# Tuning a minibinder against an Arenibacter DUF2383 protein

The starting design is a helical minibinder of 64 residues with no reliably predicted placement on its target, a DUF2383 domain-containing protein from Arenibacter.

Target sequence, possibly a single domain of that protein: MSARWLIAATYVSPTKANEMIHSNMENKSGPEIANRLYQVIQKNKASEEAYSKAANKVISANLKSHFQEIYTKRKRFDQTLTKEVSRIFPEPLPVAWKDNHIDLWIDIESIIRSSDDVTILNACLQGDRLAVREYNELLEKYSLPFEVYHAIRKHKMFIEVDLQKMSNRKVYNS

Starting design: MSDVYEELERQLMEEYGLSEEDQEEFREDFGDMGPSTSPEDYERMFKEWRDLKREEREYDRRRR

A model of the two together, with the target as the first chain:
């Protein structure tokens, strides 16, 4: 048995991976995948709105410009993902789940309303780090249609870029 | 330092034969990474960007 790792995952023996995939494919039906994608869409919308509010609140001109750029990019990705999900899963889905992930972005919006630029920046960084982790889990757990998989990978990559840019405090010294 | 990252960027662009338009797109996406970005992280993000561009071209070709 080759010791080489599979491209898409941590090391898993080919035989064991095949058995897990085949056993799980029938349990990961379109409704389950669609429900998870709907949850992602809701969190993305909350994140998009948070960045719009952060751009309006911050005092630094450079930070305001940066948050506005992020907002514009997130809006485009949110529209793209929603369009692909609606096209692939045309039937209405059950009510969106309730858990603390959407509540996290609501809490971040509360922080934005009452905080200075540095605190707002750190809250947005925290939210985006969690979003990247959730995308990684989604990409690992499900076999997504290509258009959705590609949109999520692209969105994740640009969140990672935004995280690097937001960590550079020199950009925000007006 | 800025000169180190400019040289790394030039080497990567030359190695993969990217156009000036591709280079400008990469710089717009990643150009202000800040001092916290290690050369290893920079190279990793470049390779992810390259792979994404390849997937976009393949996807666009199929949709034409």
């Amino acid at each position: 048995m080759s010791a080489r790792w599979l491209i898409a995952a941590t090391y898993v023996s080919p035989t064991k991976a095949n058995e897990m995939i085949h056993s799980n494919m029938e349990n990961k039906s379109g409704p389950e995948i669609a429900n998870r994608l709907y949850q992602v869409i809701q969190k993305n919308k909350a994140s998009e709105e948070a960045y719009s509010k952060a751009a309006n609140k911050v005092i630094s001109a450079n930070l305001k410009s940066h948050f506005q750029e992020i907002y514009t990019k997130r809006k485009r990705f949110d529209q793209t993902l929603t369009k692909e999900v609606s096209r692939i899963f045309p039937e209405p889905l059950p009510v969106a789940w309730k858990d603390n992930h959407i509540d996290l972005w609501i809490d971040i919006e509360s922080i934005i309303r009452s905080s200075d630029d540095v605190t707002i920046l750190n809250a947005c960084l925290q939210g985006d780090r969690l979003a990247v982790r959730e995308y990684n889990e989604l990409l690992e757990k499900y076999s997504l249609p290509f258009e959705v998989y590609h949109a999520i990978r692209k969105h994740k990559m640009f969140i990672e870029v935004d995280l690097q840019k937001m960590s550079n405090r020199k950009v925000y010294n007006s | 330092m800025s000169d180190v990252y400019e040289e790394l960027e030039r080497q990567l662009m030359e190695e993969y034969g990217l156009s000036e338009e591709d280079q400008e797109e990469f710089r717009e996406d990643f150009g202000d990474m800040g001092p916290s970005t290690s050369p290893e992280d920079y190279e990793r993000m470049f390779k992810e960007w390259r792979d994404l561009k390849r997937e976009e071209r393949e996807y666009d070709r199929r949709r034409r």

All structures and outcomes here are computed, not measured, with each change judged by how a predictive model rates the interface. Changes are always in the binder, and target residues are identified as such.

## 1. Positions 48 and 55

What happens with E to L at position 48 and E to N at position 55, both in the third helix?

Result: The pair is predicted to diminish binding, so the starting design stays. Two negative charges are removed, but neither design has a dependable placement, leaving no contacts to explain the decline.

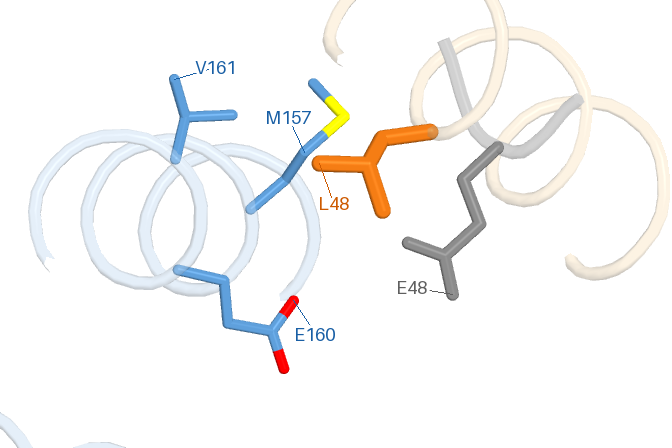
E to L at position 48 beside target M157, E160 and V161, with the old side chain gray, the new one orange and target residues blue. Only one of the repeated predictions is pictured each time, with dashes for its possible hydrogen bonds; the text follows the consensus of the predictions, so the two can differ.

## 2. Positions 30 and 48

How does the design fare with F to Y at position 30, in the second helix, and E to V at position 48?

Result: Predicted binding is essentially unchanged. Adding a hydroxyl to one ring and trading an acid for a small hydrophobic group leaves the placement uncertain. Neither change is kept.

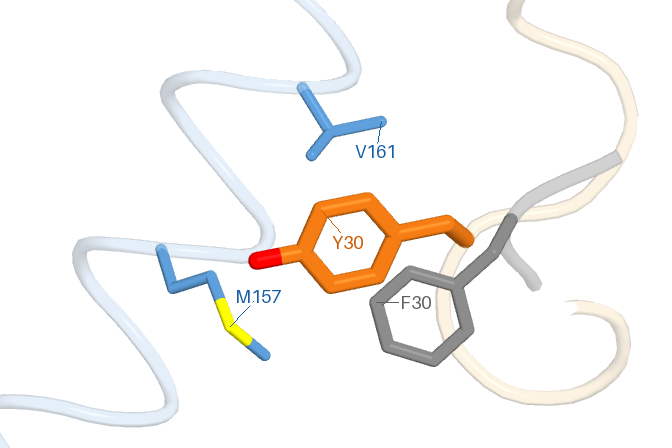
F to Y at position 30, with target M157 and V161.

## 3. Position 51

What does D to E at position 51, in the third helix, do alone?

Result: It is predicted to boost binding, making this variant the best design so far. The binder now has a defined placement, in which E51 forms a salt bridge with target R153. The charge is the same, so glutamate's extra methylene probably supplies useful reach.

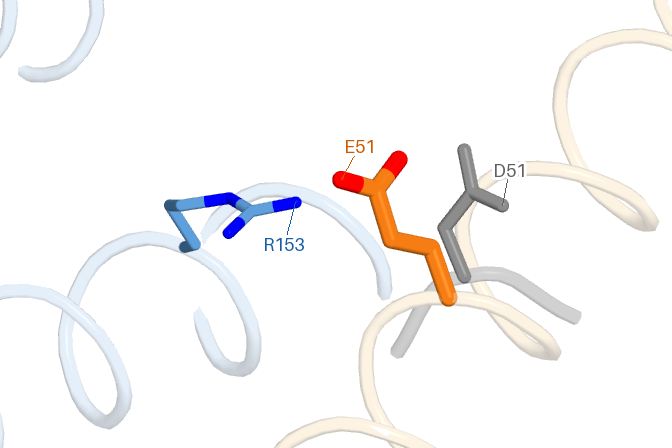
D to E at position 51, with target R153.

## 4. Positions 36 and 50

What follows from S to T at position 36, in a loop, and R to Y at position 50, in the third helix?

Result: These changes are predicted to boost binding, and both carry forward. S36 makes hydrogen bonds to target N168, including through backbone, whereas T36, with its added methyl, rests against that residue. Position 50 has no consistent target contact before or after, though an indirect effect is possible. The two contributions cannot be separated.

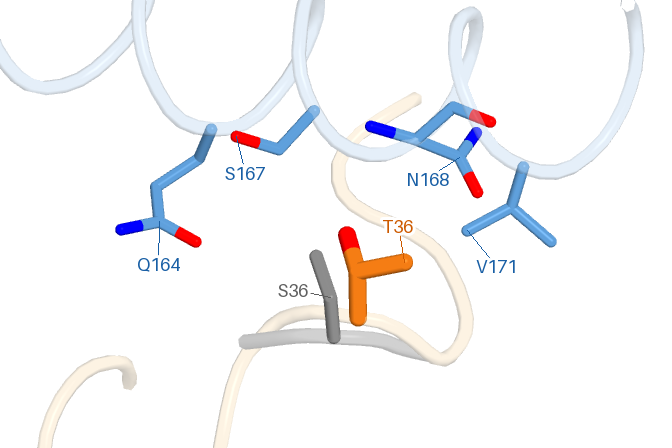
S to T at position 36, with target Q164, S167, N168 and V171.

## 5. Positions 24 and 36

What is the effect of E to R at position 24, in the second helix, with T to D at position 36?

Result: The combination is predicted to diminish binding and is dropped. D36 still lies against target N168 and adds a backbone hydrogen bond to it, while binder D41 gains a hydrogen bond to target Q164. These gains do not explain the decline. Position 24 makes no lasting target contact in either form, although its charge reversal could matter indirectly.

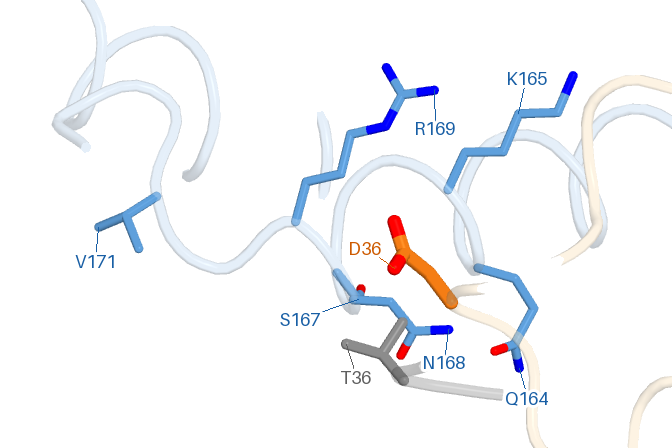
T to D at position 36, with target residues including Q164, K165, N168 and R169.

## 6. Positions 37, 45 and 55

How does T to I at position 37, in the loop, combine with M to F at position 45 and E to L at position 55, in the third helix?

Result: Together they are predicted to boost binding, and all three enter the best design so far. I37 stays against target Q164 but loses threonine's hydrogen bond. F45 keeps methionine's contacts with target E160 and Q164 and adds V161. L55 remains on target F146, giving up a salt bridge to target R153.

The binder also shifts. D29 pairs with target K154, E56 meets target F146, T36 moves its packing from target N168 to K165, and W49 leaves target M157. Better hydrophobic coverage plausibly outweighs the lost polar bonds, but no single change can take the credit.

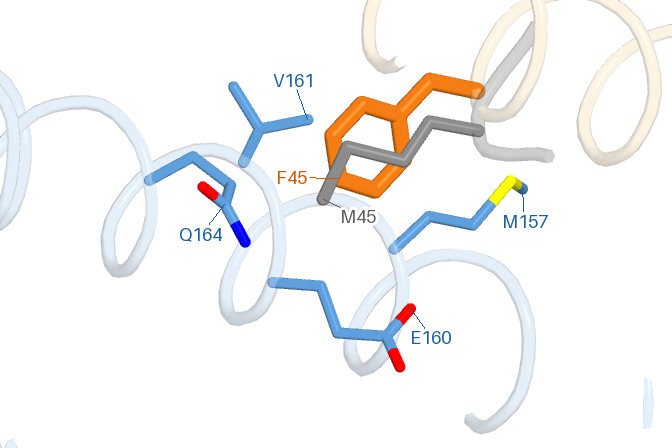
M to F at position 45, with target M157, E160, V161 and Q164.

## 7. Positions 29 and 52

What comes of D to G at position 29, in the second helix, and L to I at position 52, in the third?

Result: This pair is predicted to diminish binding sharply and is discarded. D29 forms a salt bridge with target K154 and leans on target F158; glycine loses the bridge and only grazes the ring. I52 touches the same target residues as leucine: H150, R153, K154 and M157. The missing bridge is a plausible cause, but glycine's flexibility or isoleucine's branching near the backbone could also disturb the helices.

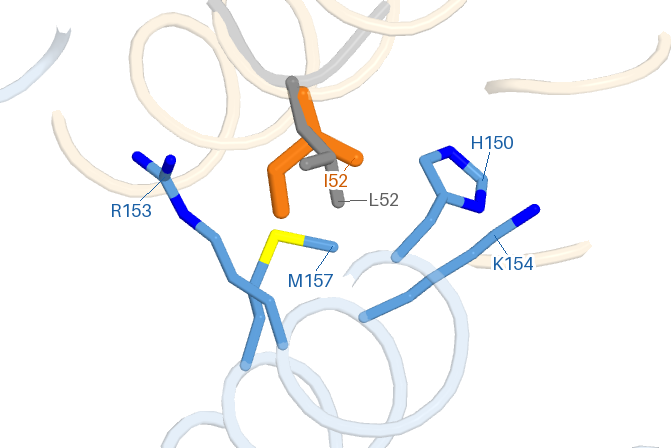
L to I at position 52, with target H150, R153, K154 and M157 and the old binder overlaid on the new pose.

## 8. Position 52

What does L to A at position 52 do by itself?

Result: The change is predicted to diminish binding greatly, so leucine stays. With alanine, the binder can no longer be placed reliably. L52 spans target H150, R153, K154 and M157, probably covering methionine and the nonpolar parts of the other side chains in a way a methyl group cannot.

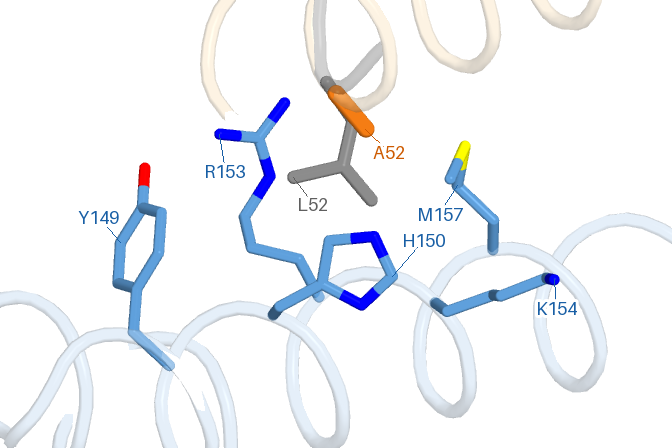
L to A at position 52, overlaid on the earlier design's pose, with target Y149, H150, R153, K154 and M157.

## 9. Positions 1 and 55

How does the design respond to M to V at position 1, at the amino terminus, and L to F at position 55?

Result: The changes are predicted to diminish binding, and neither is retained. V1 loses methionine's faint contact with target K170. F55 keeps target F146 and reaches Y149, and binder D41 gains a hydrogen bond to target Q164. The contacts offer no clear reason for the decline.

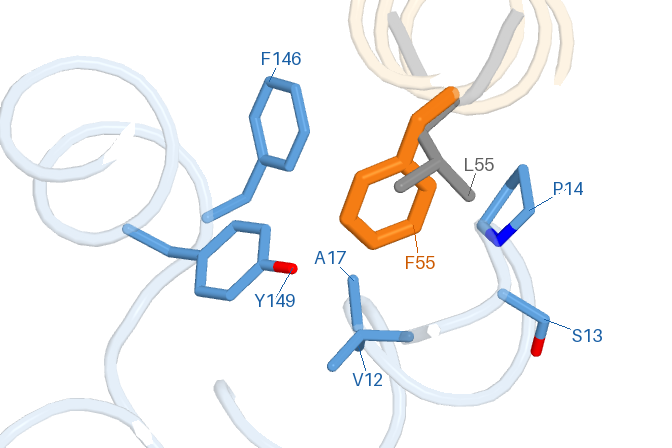
L to F at position 55, with target residues including F146 and Y149 and the old binder overlaid on the new pose.

## 10. Positions 48 and 52

What happens when E to Y at position 48 accompanies L to G at position 52?

Result: Binding is predicted to diminish, and the variant is set aside. Leucine's broad contact shrinks to a brush with target H150 and R153. Y48 keeps target M157, removes a negative charge near target E160, lies against target R153, and hydrogen bonds to target K156 and, through backbone, R153. The binder shifts, and its R63 gains a salt bridge to target E147. These additions may partly offset the missing leucine, which would explain a milder loss than with alanine.

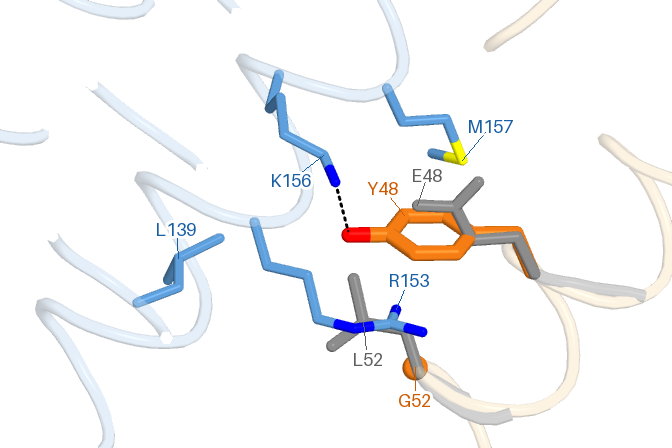
E to Y at position 48 and L to G at position 52, with target L139, R153, K156 and M157 and the old binder overlaid on the new pose.

## 11. Positions 52 and 55

What do L to E at position 52 and L to T at position 55 do together?

Result: They are predicted to diminish binding severely, so both leucines remain. The variant has no trustworthy placement. L52 covers the patch around target M157 and L55 covers target F146, and more polar replacements probably suit these surfaces poorly. Each change's share is unknown.

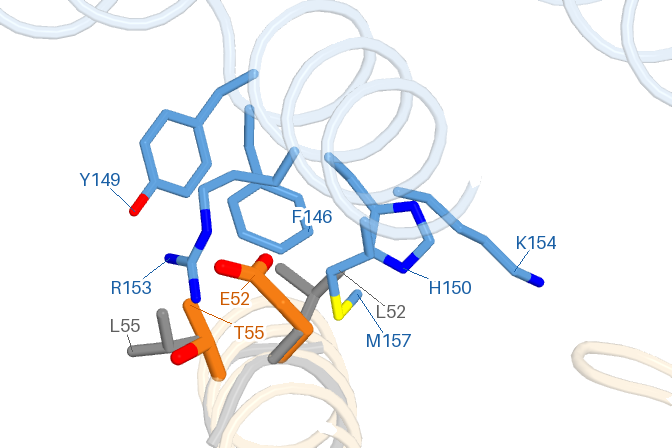
L to E at position 52 and L to T at position 55, overlaid on the earlier design's pose, with target residues including F146, H150, R153 and M157.

## 12. Positions 55 and 63

What about L to M at position 55 with R to L at position 63, at the end of the third helix?

Result: Predicted binding holds about level, and the best design so far stands. M55 contacts target F146 and adds Y149, while L63 loses arginine's marginal contact with target E147. Elsewhere, W49 regains target M157 and E56 leaves target F146. A flexible hydrophobic side chain appears acceptable at position 55.

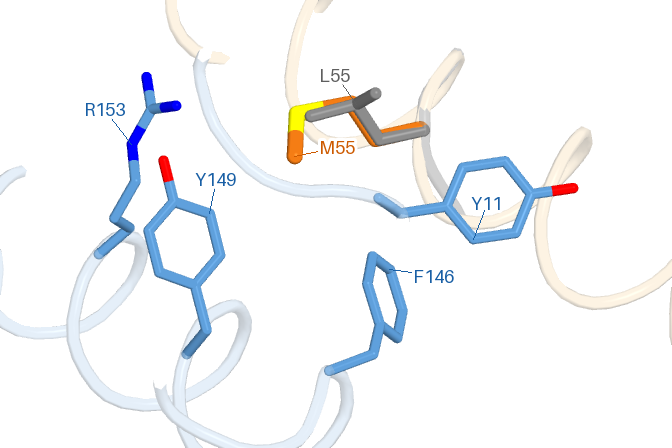
L to M at position 55, with target Y11, F146, Y149 and R153 and the old binder overlaid on the new pose.

## 13. Positions 48 and 56

What follows from E to M at position 48 and E to P at position 56, both in the third helix?

Result: The pair is predicted to diminish binding and is not kept. M48 preserves contact with target M157 without a like charge beside target E160. P56 keeps target F146 but loses H150, and in the shifted binder Y59 loses its packing and hydrogen bond with target E147. Proline cannot donate a backbone hydrogen bond and may distort the helix, though its effect is not isolated.

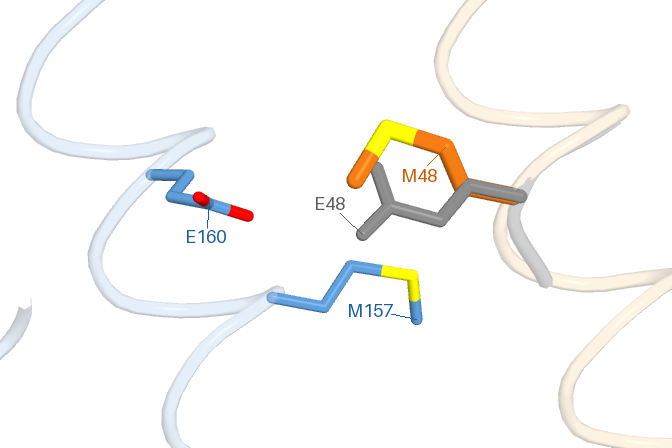
E to M at position 48, with target M157 and E160 and the old binder overlaid on the new pose.

## 14. Positions 32 and 52

How does the design fare with D to L at position 32, in the loop, and L to F at position 52?

Result: Binding is predicted to diminish steeply, and both changes are dropped. Replacing D32 removes a like charge near target E69, yet the binder's placement becomes uncertain. Phenylalanine may be too bulky for leucine's site between target H150 and M157, although L32 could also contribute.

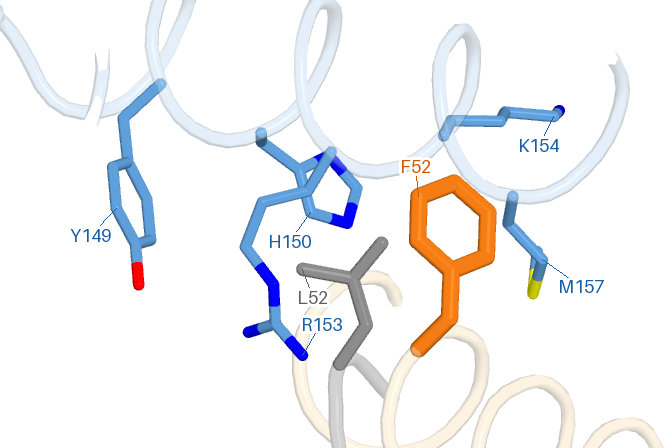
L to F at position 52, with target Y149, H150, R153, K154 and M157.

## 15. Positions 30 and 36

What is the effect of F to L at position 30 with T to D at position 36?

Result: This combination is predicted to boost binding and becomes the best design so far. L30 keeps target M157 and F158 but gives up V161. D36 retains packing on target K165 and a backbone hydrogen bond to target N168, and trades target V171 for packing and a salt bridge with R169. New backbone hydrogen bonds join D29 to target K73 and D32 to target K165, while W49 regains target M157.

An acid plausibly suits this basic patch. The same change appears in variant 5 without the bridge and with a predicted loss, so its value may depend on the placement or the accompanying change.

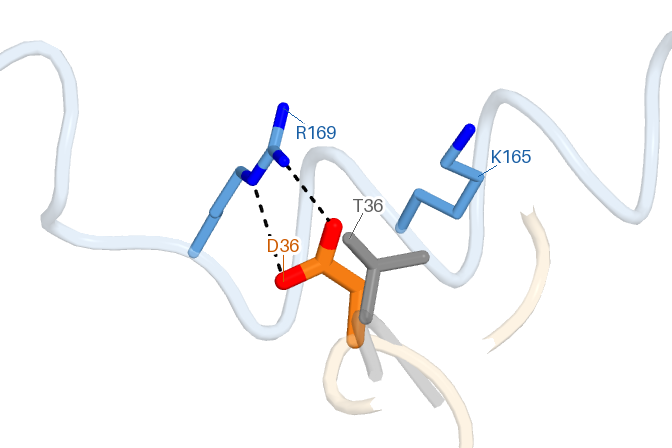
T to D at position 36, with target K165 and R169 and the old binder overlaid on the new pose.

## 16. Positions 59 and 64

What comes of Y to H at position 59, in the third helix, and R to I at position 64, at the carboxyl terminus?

Result: Little difference in binding is predicted, and neither change is adopted. H59 preserves tyrosine's contact with target F146 and hydrogen bond to target E147, though not its packing on the latter. This suggests either polar ring can serve. Position 64 has no persistent target contact in either form.

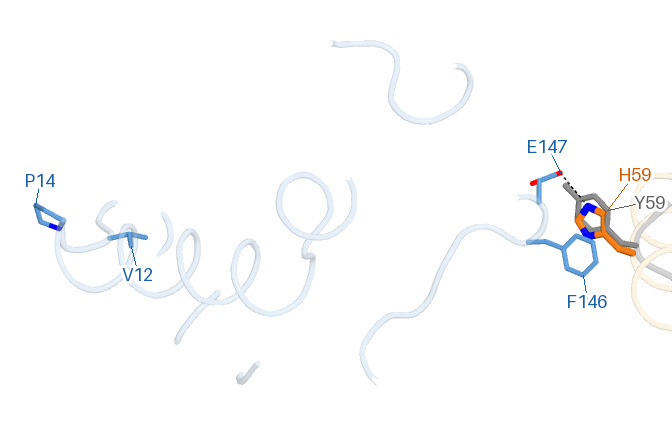
Y to H at position 59, with target V12, P14, F146 and E147.

## 17. Positions 44 and 49

What happens with R to H at position 44 and W to Y at position 49, both in the third helix?

Result: The two are predicted to diminish binding and are not retained. H44 loses arginine's glancing contact with target Q164. Y49 touches target M157 as tryptophan does, but L30 loses that residue, and D29 loses its backbone hydrogen bond to target K73. That bond also disappears in variant 16 at no evident cost, so looser packing around target M157 seems the likelier explanation.

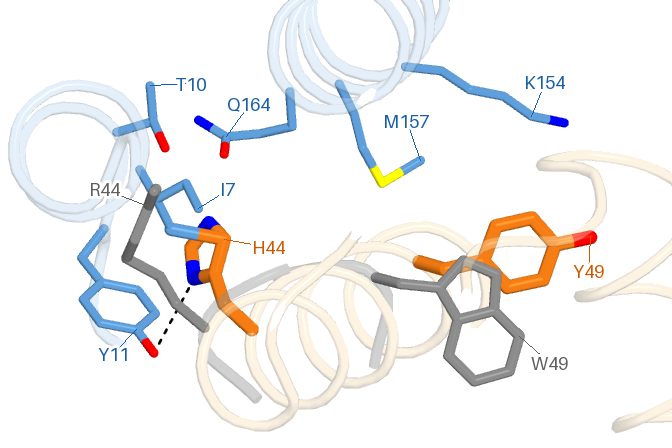
R to H at position 44 and W to Y at position 49, with target residues including K154, M157 and Q164.

## What the target wants from a binder

The best design overall is variant 15: MSDVYEELERQLMEEYGLSEEDQEEFREDLGDMGPDISPEDYERFFKEWYELKRLEREYDRRRR

It differs from the start by carrying L30, D36, I37, F45, Y50, E51 and L55. Together these changes are predicted to boost binding greatly, and the interface is modelled with confidence.

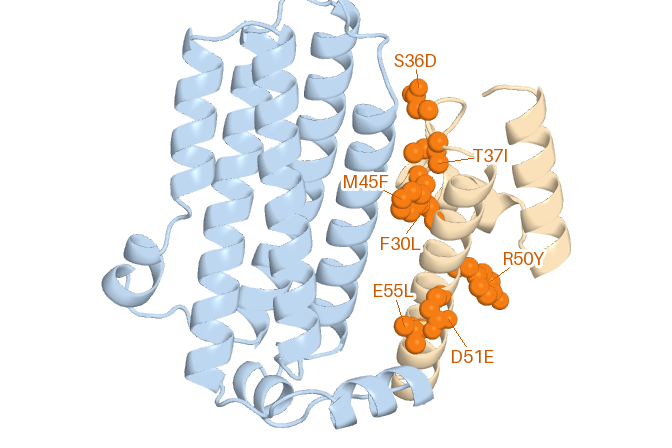
The whole final complex, with the target pale blue, the binder pale orange and side chains that differ from the start as orange spheres.

The predictions favor hydrophobic coverage along the target helix running from F146 to N168. The clearest preference is leucine at binder position 52, against target H150, R153, K154 and M157. Around it, L30 and W49 share target M157, F45 covers target V161, and I37 rests on target Q164 and K165. Target F146 is suited by leucine or methionine at position 55 and by a polar ring at position 59 that also hydrogen bonds to target E147.

Acids flank this surface in the favored design, with D29 pairing with target K154 and D36 with target R169. Glutamate is preferred to aspartate at position 51 early on, although its bridge to target R153 is not among the final contacts.

The predictions argue against replacing L52, though only alanine is tested alone. Paired changes also suggest avoiding glycine at position 29, proline at position 56, phenylalanine at position 55 and a smaller ring at position 49. Additional contacts do not by themselves ensure better predicted binding.